# Designing a nanobody against Klebsiella pneumoniae SecD

The target, from preprotein translocase subunit SecD: MEVDMDTALGKLQEQNIDSLRSELRDKGIPYATVRKEDNYGLSIVFRDSAARDQAISYLSPRHRDLVISSQGDNSLKAVMTDERLKEAREYAGSAEH

The starting nanobody: EVQLAESGGGLVEPGGSLRLSCAASGRTSGIGDMGWGRQAPGKQRELVATIRSDGTASYVDSVKGRFTISRDNAKNTVYLQMNSLKPEDTAVYYCNAYLDRGGYEELASWGQGTQVTVSS

Predicted structure:
């Protein structure tokens, strides 16, 4: 029985959210909102752009499988790279969880 | 909608201890993670410790081994036991709570803060 593609990629999305939240908490960077986004991505809203910029600087080198960029005034957006998504889709199509 | 009330701050000598408490009230259904942040004079507010509803805790490096966060889910109350206090721990400590809304997490509020002063 194959694992559904949306379920497998959705779990990766949740893992990425949890990792980024944990790292922000370990670094002490306060955040306001964490939200799931399209293409199994996520966004995080901060109180101000200084906190957002600090977060991007801290998180980006730790996550080569994510593209982490500014969104709007006080947010970041994180999406898996095309290579990571392709890898994940290939694994989900051939494995069960 | 969610109100947070901190208590337990005060003046203490280096090496001393304090226990902070924070009770959430109002629309408390859906509270997920709770925690503590602090803001020292002239600095940006930083998270210090966070605890999930299942008791999983995280801490910033500067307080690991000295601070312990705990919670009582039935009372919607979070605690911060602060041991081996240092002058650099001097700050206003703020409680926070997040609402888990199924697919996103949203900061409900910060409390009004409680002053902790560590001074010889």
């Amino acid at each position: 029985m194959e694992v559904d593609m949306d379920t497998a990629l959705g779990k990766l999305q949740e893992q990425n959210i949890d990792s980024l939240r944990s790292e922000l908490r370990d670094k002490g960077i306060p955040y306001a909102t964490v939200r799931k986004e399209d293409n199994y991505g996520l966004s995080i809203v901060f109180r101000d752009s200084a906190a957002r910029d600090q977060a991007i600087s801290y998180l980006s080198p730790r996550h080569r499988d994510l593209v982490i960029s500014s969104q709007g005034d006080n947010s970041l957006k994180a999406v898996m790279t095309d290579e990571r998504l392709k890898e994940a889709r290939e694994y989900a199509g051939s494995a069960e969880h | 909608e969610v109100q947070l009330a901190e208590s337990g701050g005060g003046l203490v000598e280096p090496g001393g201890s304090l226990r902070l408490s924070c009770a959430a009230s109002g629309r408390t259904s859906g509270i997920g993670d709770m925690g503590w942040g602090r803001q020292a004079p002239g600095k940006q507010r930083e998270l210090v410790a966070t605890i999930r509803s299942d008791g999983t805790a995280s801490y910033v490096d500067s307080v690991k081994g000295r601070f312990t966060i705990s919670r009582d889910n039935a009372k919607n109350t979070v605690y911060l036991q602060m041991n081996s206090l240092k002058p650099e721990d001097t700050a206003v400590y703020y409680c926070n709570a997040y609402l888990d809304r199924g697919g996103y997490e949203e900061l409900a509020s910060w409390g009004q803060g409680t002053q902790v002063t560590v001074s010889s």

Residues are numbered sequentially along each chain, without an antibody numbering scheme. The target site included a helix bearing R21, R25 and D26, a loop from G28 to Y31, and a strand from A32 to K36. The binder's CDR3 ran along the strand, hydrogen bonding backbone to backbone, while binder D33, L47 and T50 gathered around target R25.

All structures and outcomes here came from computer prediction, with no experimental measurement. Each design was made from, and compared with, the best one so far, called the parent.

## CDR3 and the target strand

Design 1 combined R52G, Y59D and Y98R. Binder R52 had lain near the similarly charged target R21 and R25, Y59 had grazed target D26, and Y98 had rested against target Y31 and hydrogen bonded to its backbone. Computed binding fell sharply, and no reliable pose emerged. Trading an aromatic contact for arginine on this basic surface may have hurt, but the three effects could not be separated.

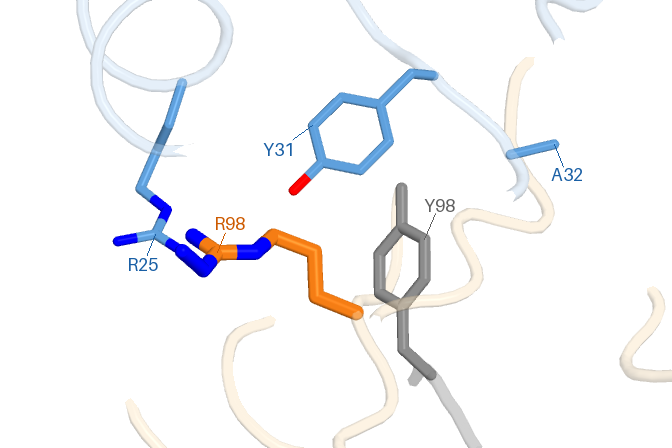
Y98R near target R25, Y31 and A32, with the old side chain in gray, the new one in orange and target residues in blue. Dashes in these pictures mark polar contacts in a single prediction; some don't hold up in repeat predictions, and the text doesn't count them.

Design 2 made the change E105K. The glutamate had formed salt bridges with target R21 and R25, a hydrogen bond to Y31 and a backbone bond with V34. The change was predicted to be severely damaging. The binder could not be placed confidently, plausibly because the arginines repelled lysine.

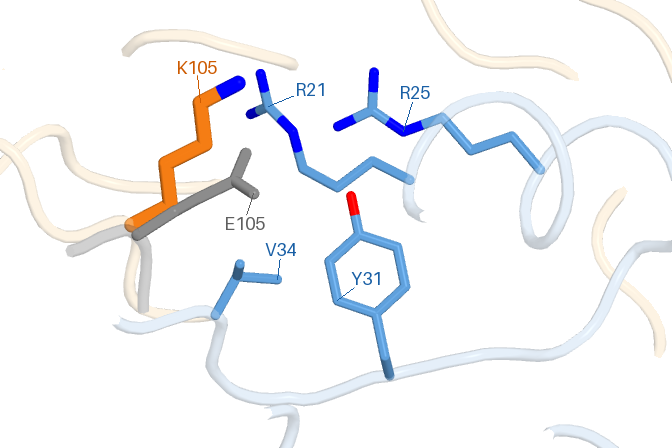
E105K overlaid on the parent's pose, with target R21, R25, Y31 and V34.

Design 3 replaced the same salt-bridging glutamate through E105F. Computed binding dropped steeply, again without a dependable pose. The rigid ring offered no countercharge and may have been too bulky for the space between helix and strand.

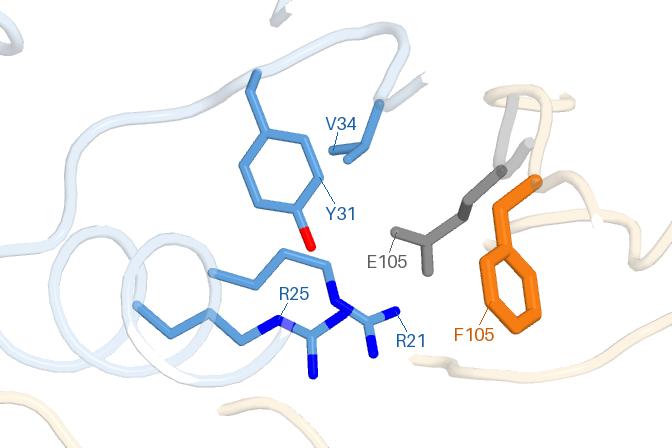
E105F overlaid on the parent's pose, with target R21, R25, Y31 and V34.

Design 4 carried E106L, at a residue that had only brushed target A32 and T33. It was predicted to be damaging, and its pose was uncertain. Such faint contacts did not explain the loss, although the negative charge may have suited the basic site.

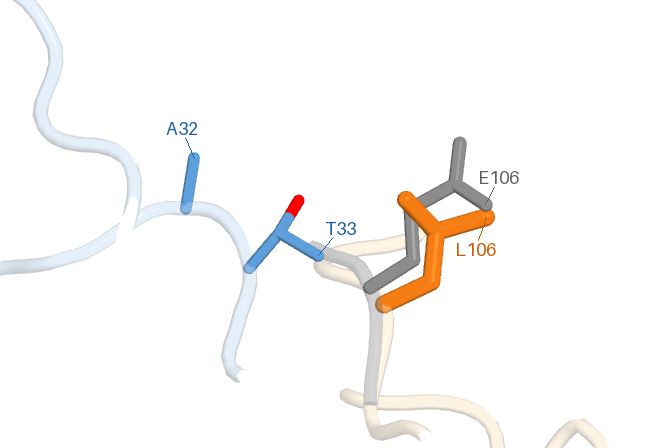
E106L beside target A32 and T33.

Design 5 returned to the glutamate facing target R21 and R25, with E105I. This was predicted to be tolerated, scarcely differing from the parent, and was not carried forward. Isoleucine lost the salt bridges but kept the packing against target R21 and the backbone bond with V34. The charge was thus apparently dispensable here, perhaps because a compact, beta-branched side chain suits a strand and avoids both lysine's charge and phenylalanine's bulk.

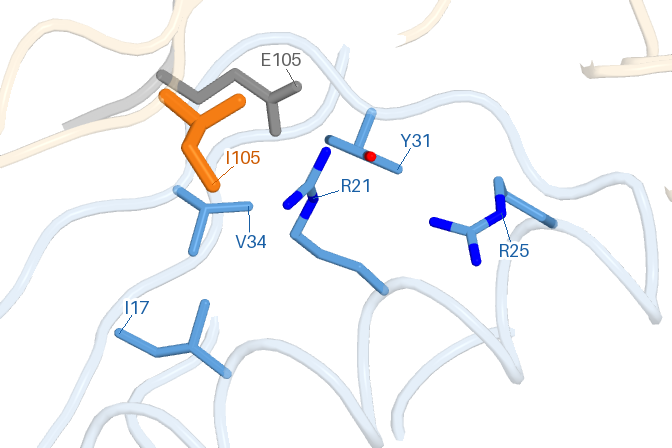
E105I among target I17, R21, R25, Y31 and V34.

Design 6 introduced L107W. The leucine had lain against target A32 and shared a backbone hydrogen bond with it. Computed binding went far down, leaving no trustworthy pose. Tryptophan was probably too large to preserve that arrangement.

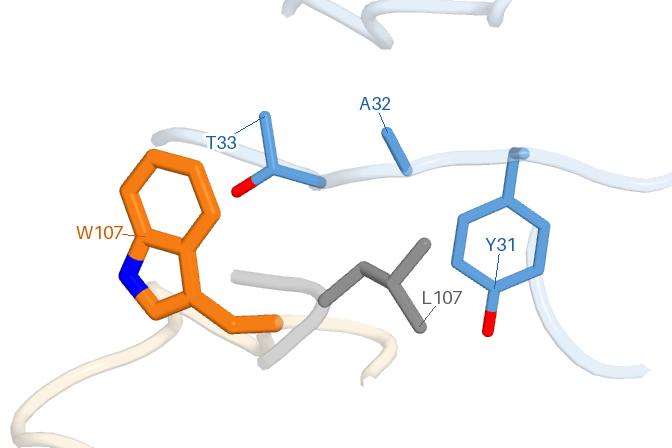
L107W near target Y31, A32 and T33.

Design 7 made G103D, where glycine had bonded to the backbone of target K36. The change was predicted to be advantageous, and this design became the parent. The backbone bond persisted and binder Y104 gained contact with target T33, while binder D33 lost its packing on target R25. No new salt bridge appeared, so aspartate may have helped by restraining the loop or complementing the site's overall charge.

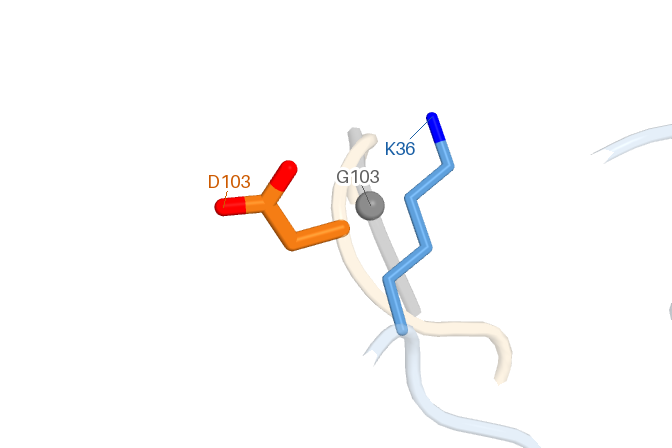
G103D next to target K36.

Design 8 carried Y98W, replacing the tyrosine that had met both the side chain and backbone of target Y31. Computed binding went up, and the change was kept. Tryptophan preserved those interactions, binder D33 regained its packing on target R25, and binder S58 gained a hydrogen bond to target D26. The broader ring, still a hydrogen bond donor, may have seated the binder better.

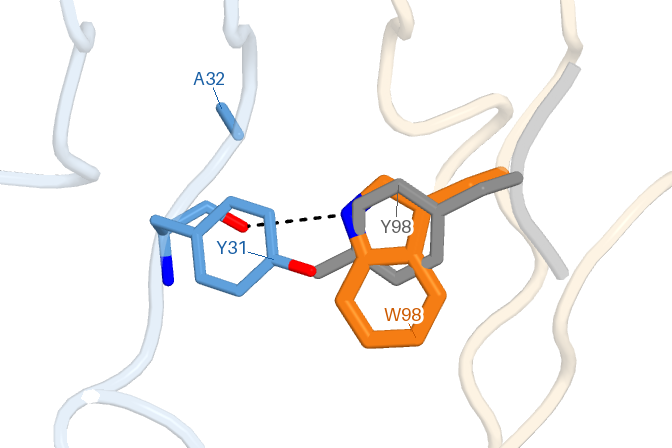
Y98W beside target Y31 and A32.

## CDR2, CDR3 and the target helix

Design 9 combined S58R, Y59F and L107W. Binder S58 had bonded to target D26, Y59 had skimmed that residue, and L107 had paired with target A32. The set was predicted to be strongly damaging. The pose shifted: binder W107 reached target R25, P30 and Y31, positions 58 and 59 made no lasting contact, and binder L47 lost its backbone bond with target G28. Given design 6, tryptophan's bulk was a likely contributor.

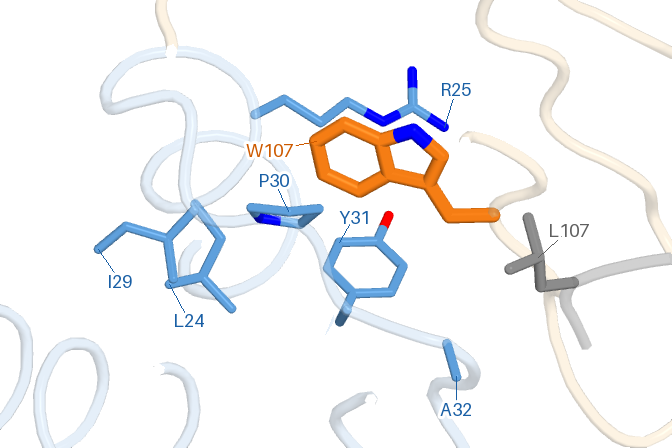
L107W with target L24, R25, I29, P30, Y31 and A32.

Design 10 made S58N alone, at the serine bonded to target D26. Computed binding stayed about level, so the parent remained. Asparagine kept that bond, added one to target S22 and leaned on R25. Either small polar side chain seemed adequate, and extra contacts did not ensure a gain.

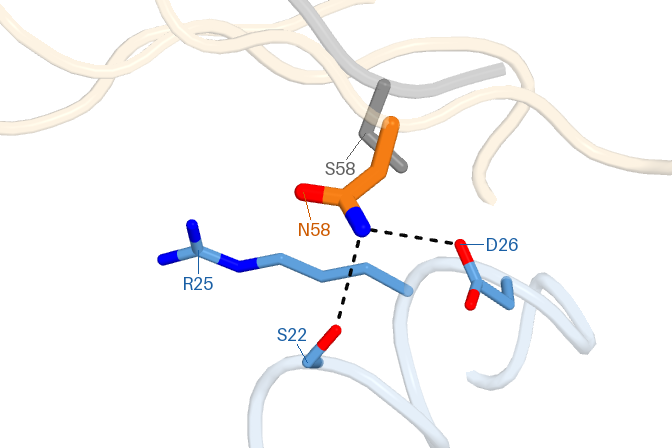
S58N facing target S22, R25 and D26.

Design 11 joined S58N with W98F and E105D. The old residues had engaged, respectively, target D26, Y31, and R21, R25 and V34. Computed binding fell heavily, and no credible pose was found. Since S58N alone had been tolerated, suspicion fell on the other two: phenylalanine lacks a side-chain hydrogen bond donor, and aspartate has less reach than glutamate.

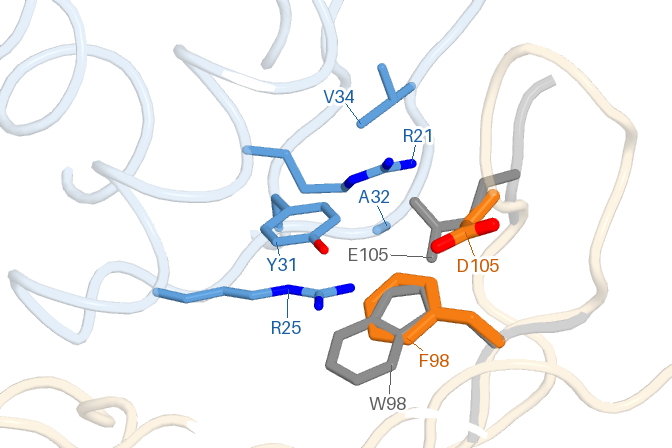
E105D and W98F overlaid on the parent's pose, with target R21, R25, Y31, A32 and V34.

Design 12 carried T50Q, Y104A and E105M. Binder T50 had touched target R25, Y104 had covered target T33 and R35, and E105 had paired with target R21 and R25. Together they were predicted to be very damaging. Q50 still met target R25, but A104 lost target T33, and M105 kept the backbone bond without the salt bridges. Binder S58 also left target D26. Since isoleucine had been tolerated at 105, lost charge alone seemed an incomplete explanation.

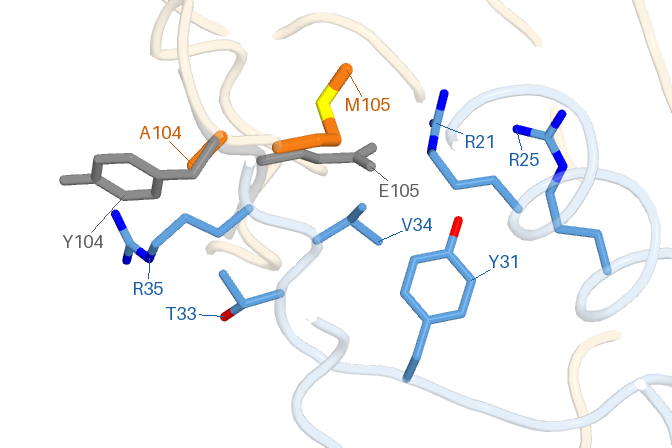
E105M and Y104A with target R21, R25, Y31, T33, V34 and R35.

## The margins of the interface

Design 13 made A108V, at a CDR3 position without steady target contact. It was predicted to be tolerated, with no clear gain, and was set aside. Valine also stayed off the target, although binder W98 gained a hydrogen bond to the backbone of target A32.

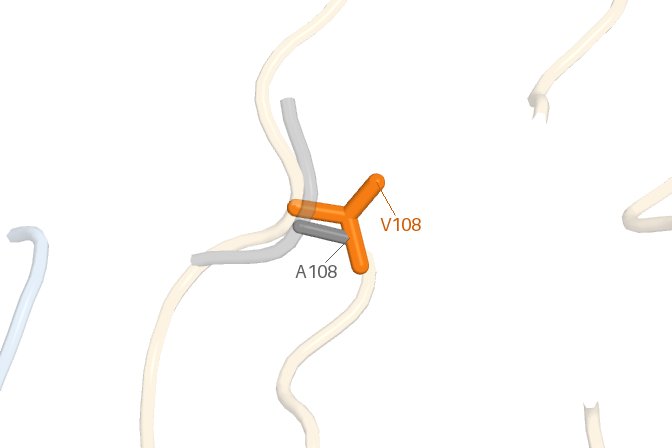
A108V, with no target residue close enough to draw.

Design 14 combined R52S, S58N and Y104R. In the parent, binder R52 had only grazed target R25, S58 had bonded to target D26, and Y104 had lain over target T33 and R35. Computed binding rose, and all three changes passed into the new parent. S52 made no steady contact, N58 held target D26, and R104 lay against target R35 despite their like charges. Binder D103 gained a salt bridge with target R35, and W98 a bond to the backbone of target A32. Removing a positive charge near target R25 may have helped, but no single change could be credited.

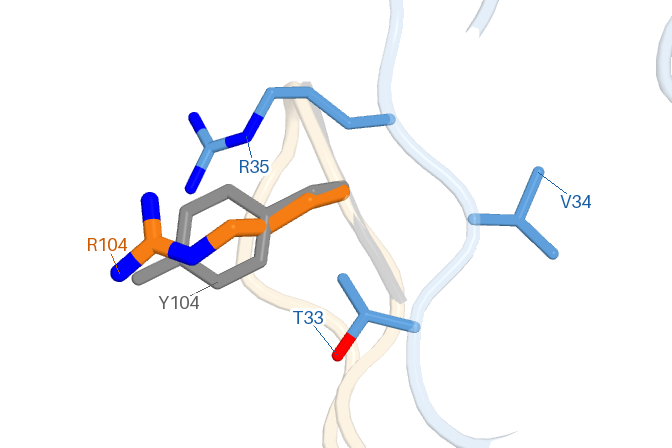
Y104R beside target T33, V34 and R35.

Design 15 applied A108V to this parent, whose alanine likewise had no steady target contact. This time the change was predicted to be highly damaging. Valine remained away from the target, but binder W98 lost its bond to target A32, and binder D103 its salt bridge with target R35. An indirect effect on the shape of CDR3 was one possibility.

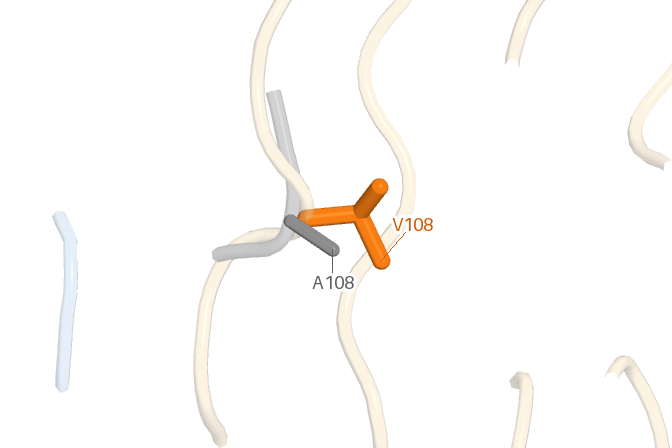
A108V, with no target residue within drawing range.

Design 16 combined G30S, R101L and A108V, none at a position in steady contact with the target. The combination was predicted to be advantageous and became the parent. The new side chains also stayed clear of the target, while framework W110 gained packing on target Y31. The contacts explained little, though altered loop shape or reduced positive charge could have mattered. The effect of A108V evidently depended on the rest of the sequence.

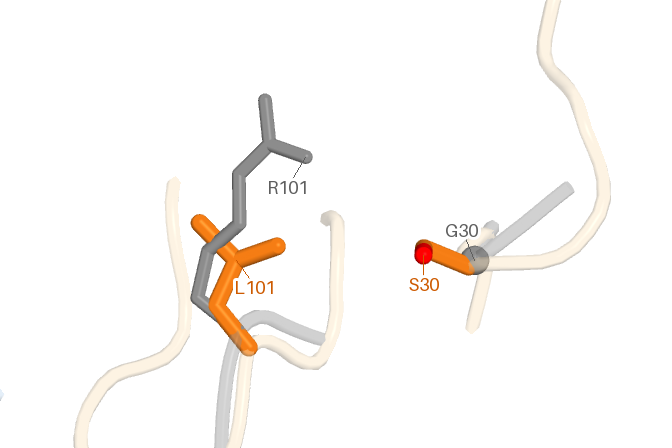
G30S and R101L, with no target residue near enough to show.

## The CDR3 strand pairing

Design 17 made R104H, replacing an arginine that had rested on target T33 and R35. Computed binding went down, and the parent stayed. Histidine retained that packing without the like-charge pairing, yet binder W98 lost its bonds to the backbone of target Y31 and A32. The shorter ring may have shifted how CDR3 sat.

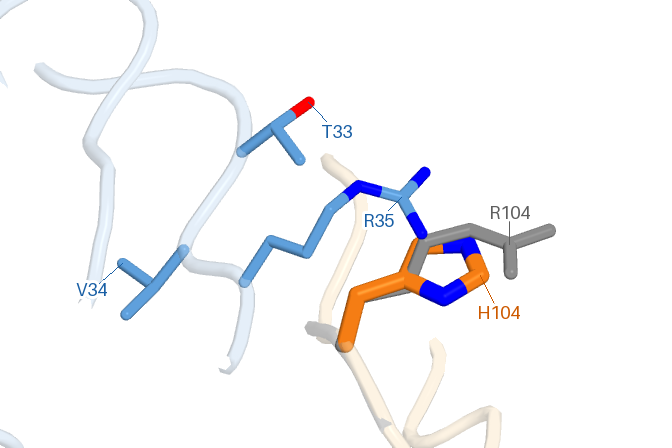
R104H beside target T33, V34 and R35.

Design 18 carried L107E, at the leucine that had packed and paired with target A32. The change was predicted to be damaging. Glutamate formed a salt bridge with target R35, and binder R104 formed one with target E14. However, the backbone bond with target A32 disappeared, as did that between binder D103 and target K36, along with the hydrogen bonds of binder W98. The new charge pairs apparently did not repay the disrupted strand pairing.

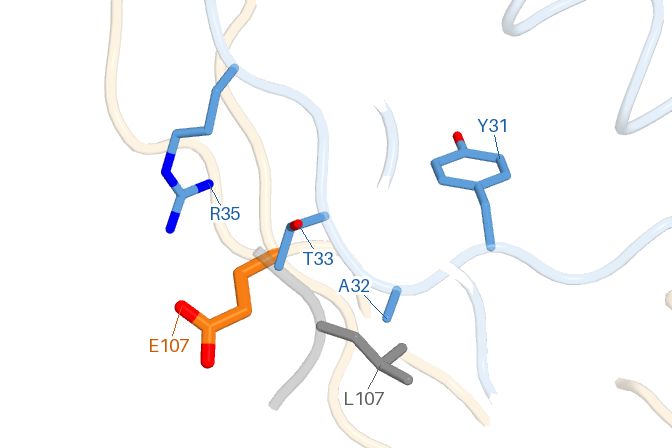
L107E near target Y31, A32, T33 and R35.

Design 19 combined N58S, G102Y and D103P. Binder N58 had contacted target R25 and D26, G102 had brushed target K36, and D103 had bonded to the K36 backbone. Computed binding dropped greatly. S58 still bonded to target D26, but Y102 found no steady partner, P103 lost the backbone bond, and binder W98 lost its bonds to target Y31 and A32. Proline, which lacks a backbone NH, was a plausible cause, although it was not tested alone.

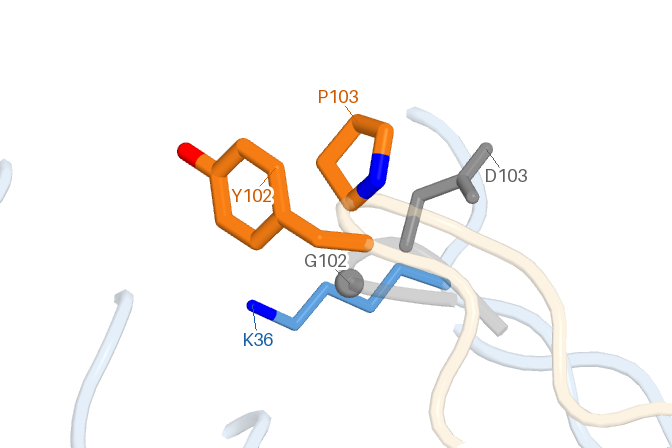
D103P and G102Y near target K36.

## The assembled interface

Design 16 was the best overall, with a confidently modelled interface and computed binding far above the start. It carried G30S, R52S, S58N, Y98W, R101L, G103D, Y104R and A108V.

Its sequence: EVQLAESGGGLVEPGGSLRLSCAASGRTSSIGDMGWGRQAPGKQRELVATISSDGTANYVDSVKGRFTISRDNAKNTVYLQMNSLKPEDTAVYYCNAWLDLGDREELVSWGQGTQVTVSS

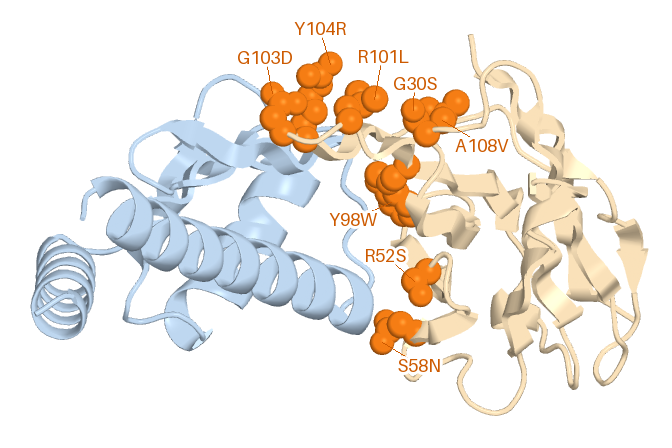
The final complex, with the target in pale blue, the binder in pale orange and side chains that differ from the start as orange spheres.

## What the target wants

The predictions favored a CDR3 paired along the target strand, with binder positions 103, 105 and 107 bonded to the backbone of target K36, V34 and A32. Aspartate suited 103, and leucine suited 107. Position 105 took glutamate facing target R21 and R25, with isoleucine tolerated in the starting background. At 104, over target T33 and R35, arginine was preferred to histidine.

Around the target loop, the models favored tryptophan at binder 98 against target Y31, supported by framework R45, L47 and W110. On the helix, binder D33 and T50 met target R25, and a small polar residue at binder 58, serine or asparagine, served target D26.

The predictions argued against lysine or phenylalanine at 105, leucine at 106, tryptophan or glutamate at 107, and probably proline at 103. They favored preserving the backbone pairing over adding salt bridges, and judging even noncontacting positions such as 108 within the whole sequence.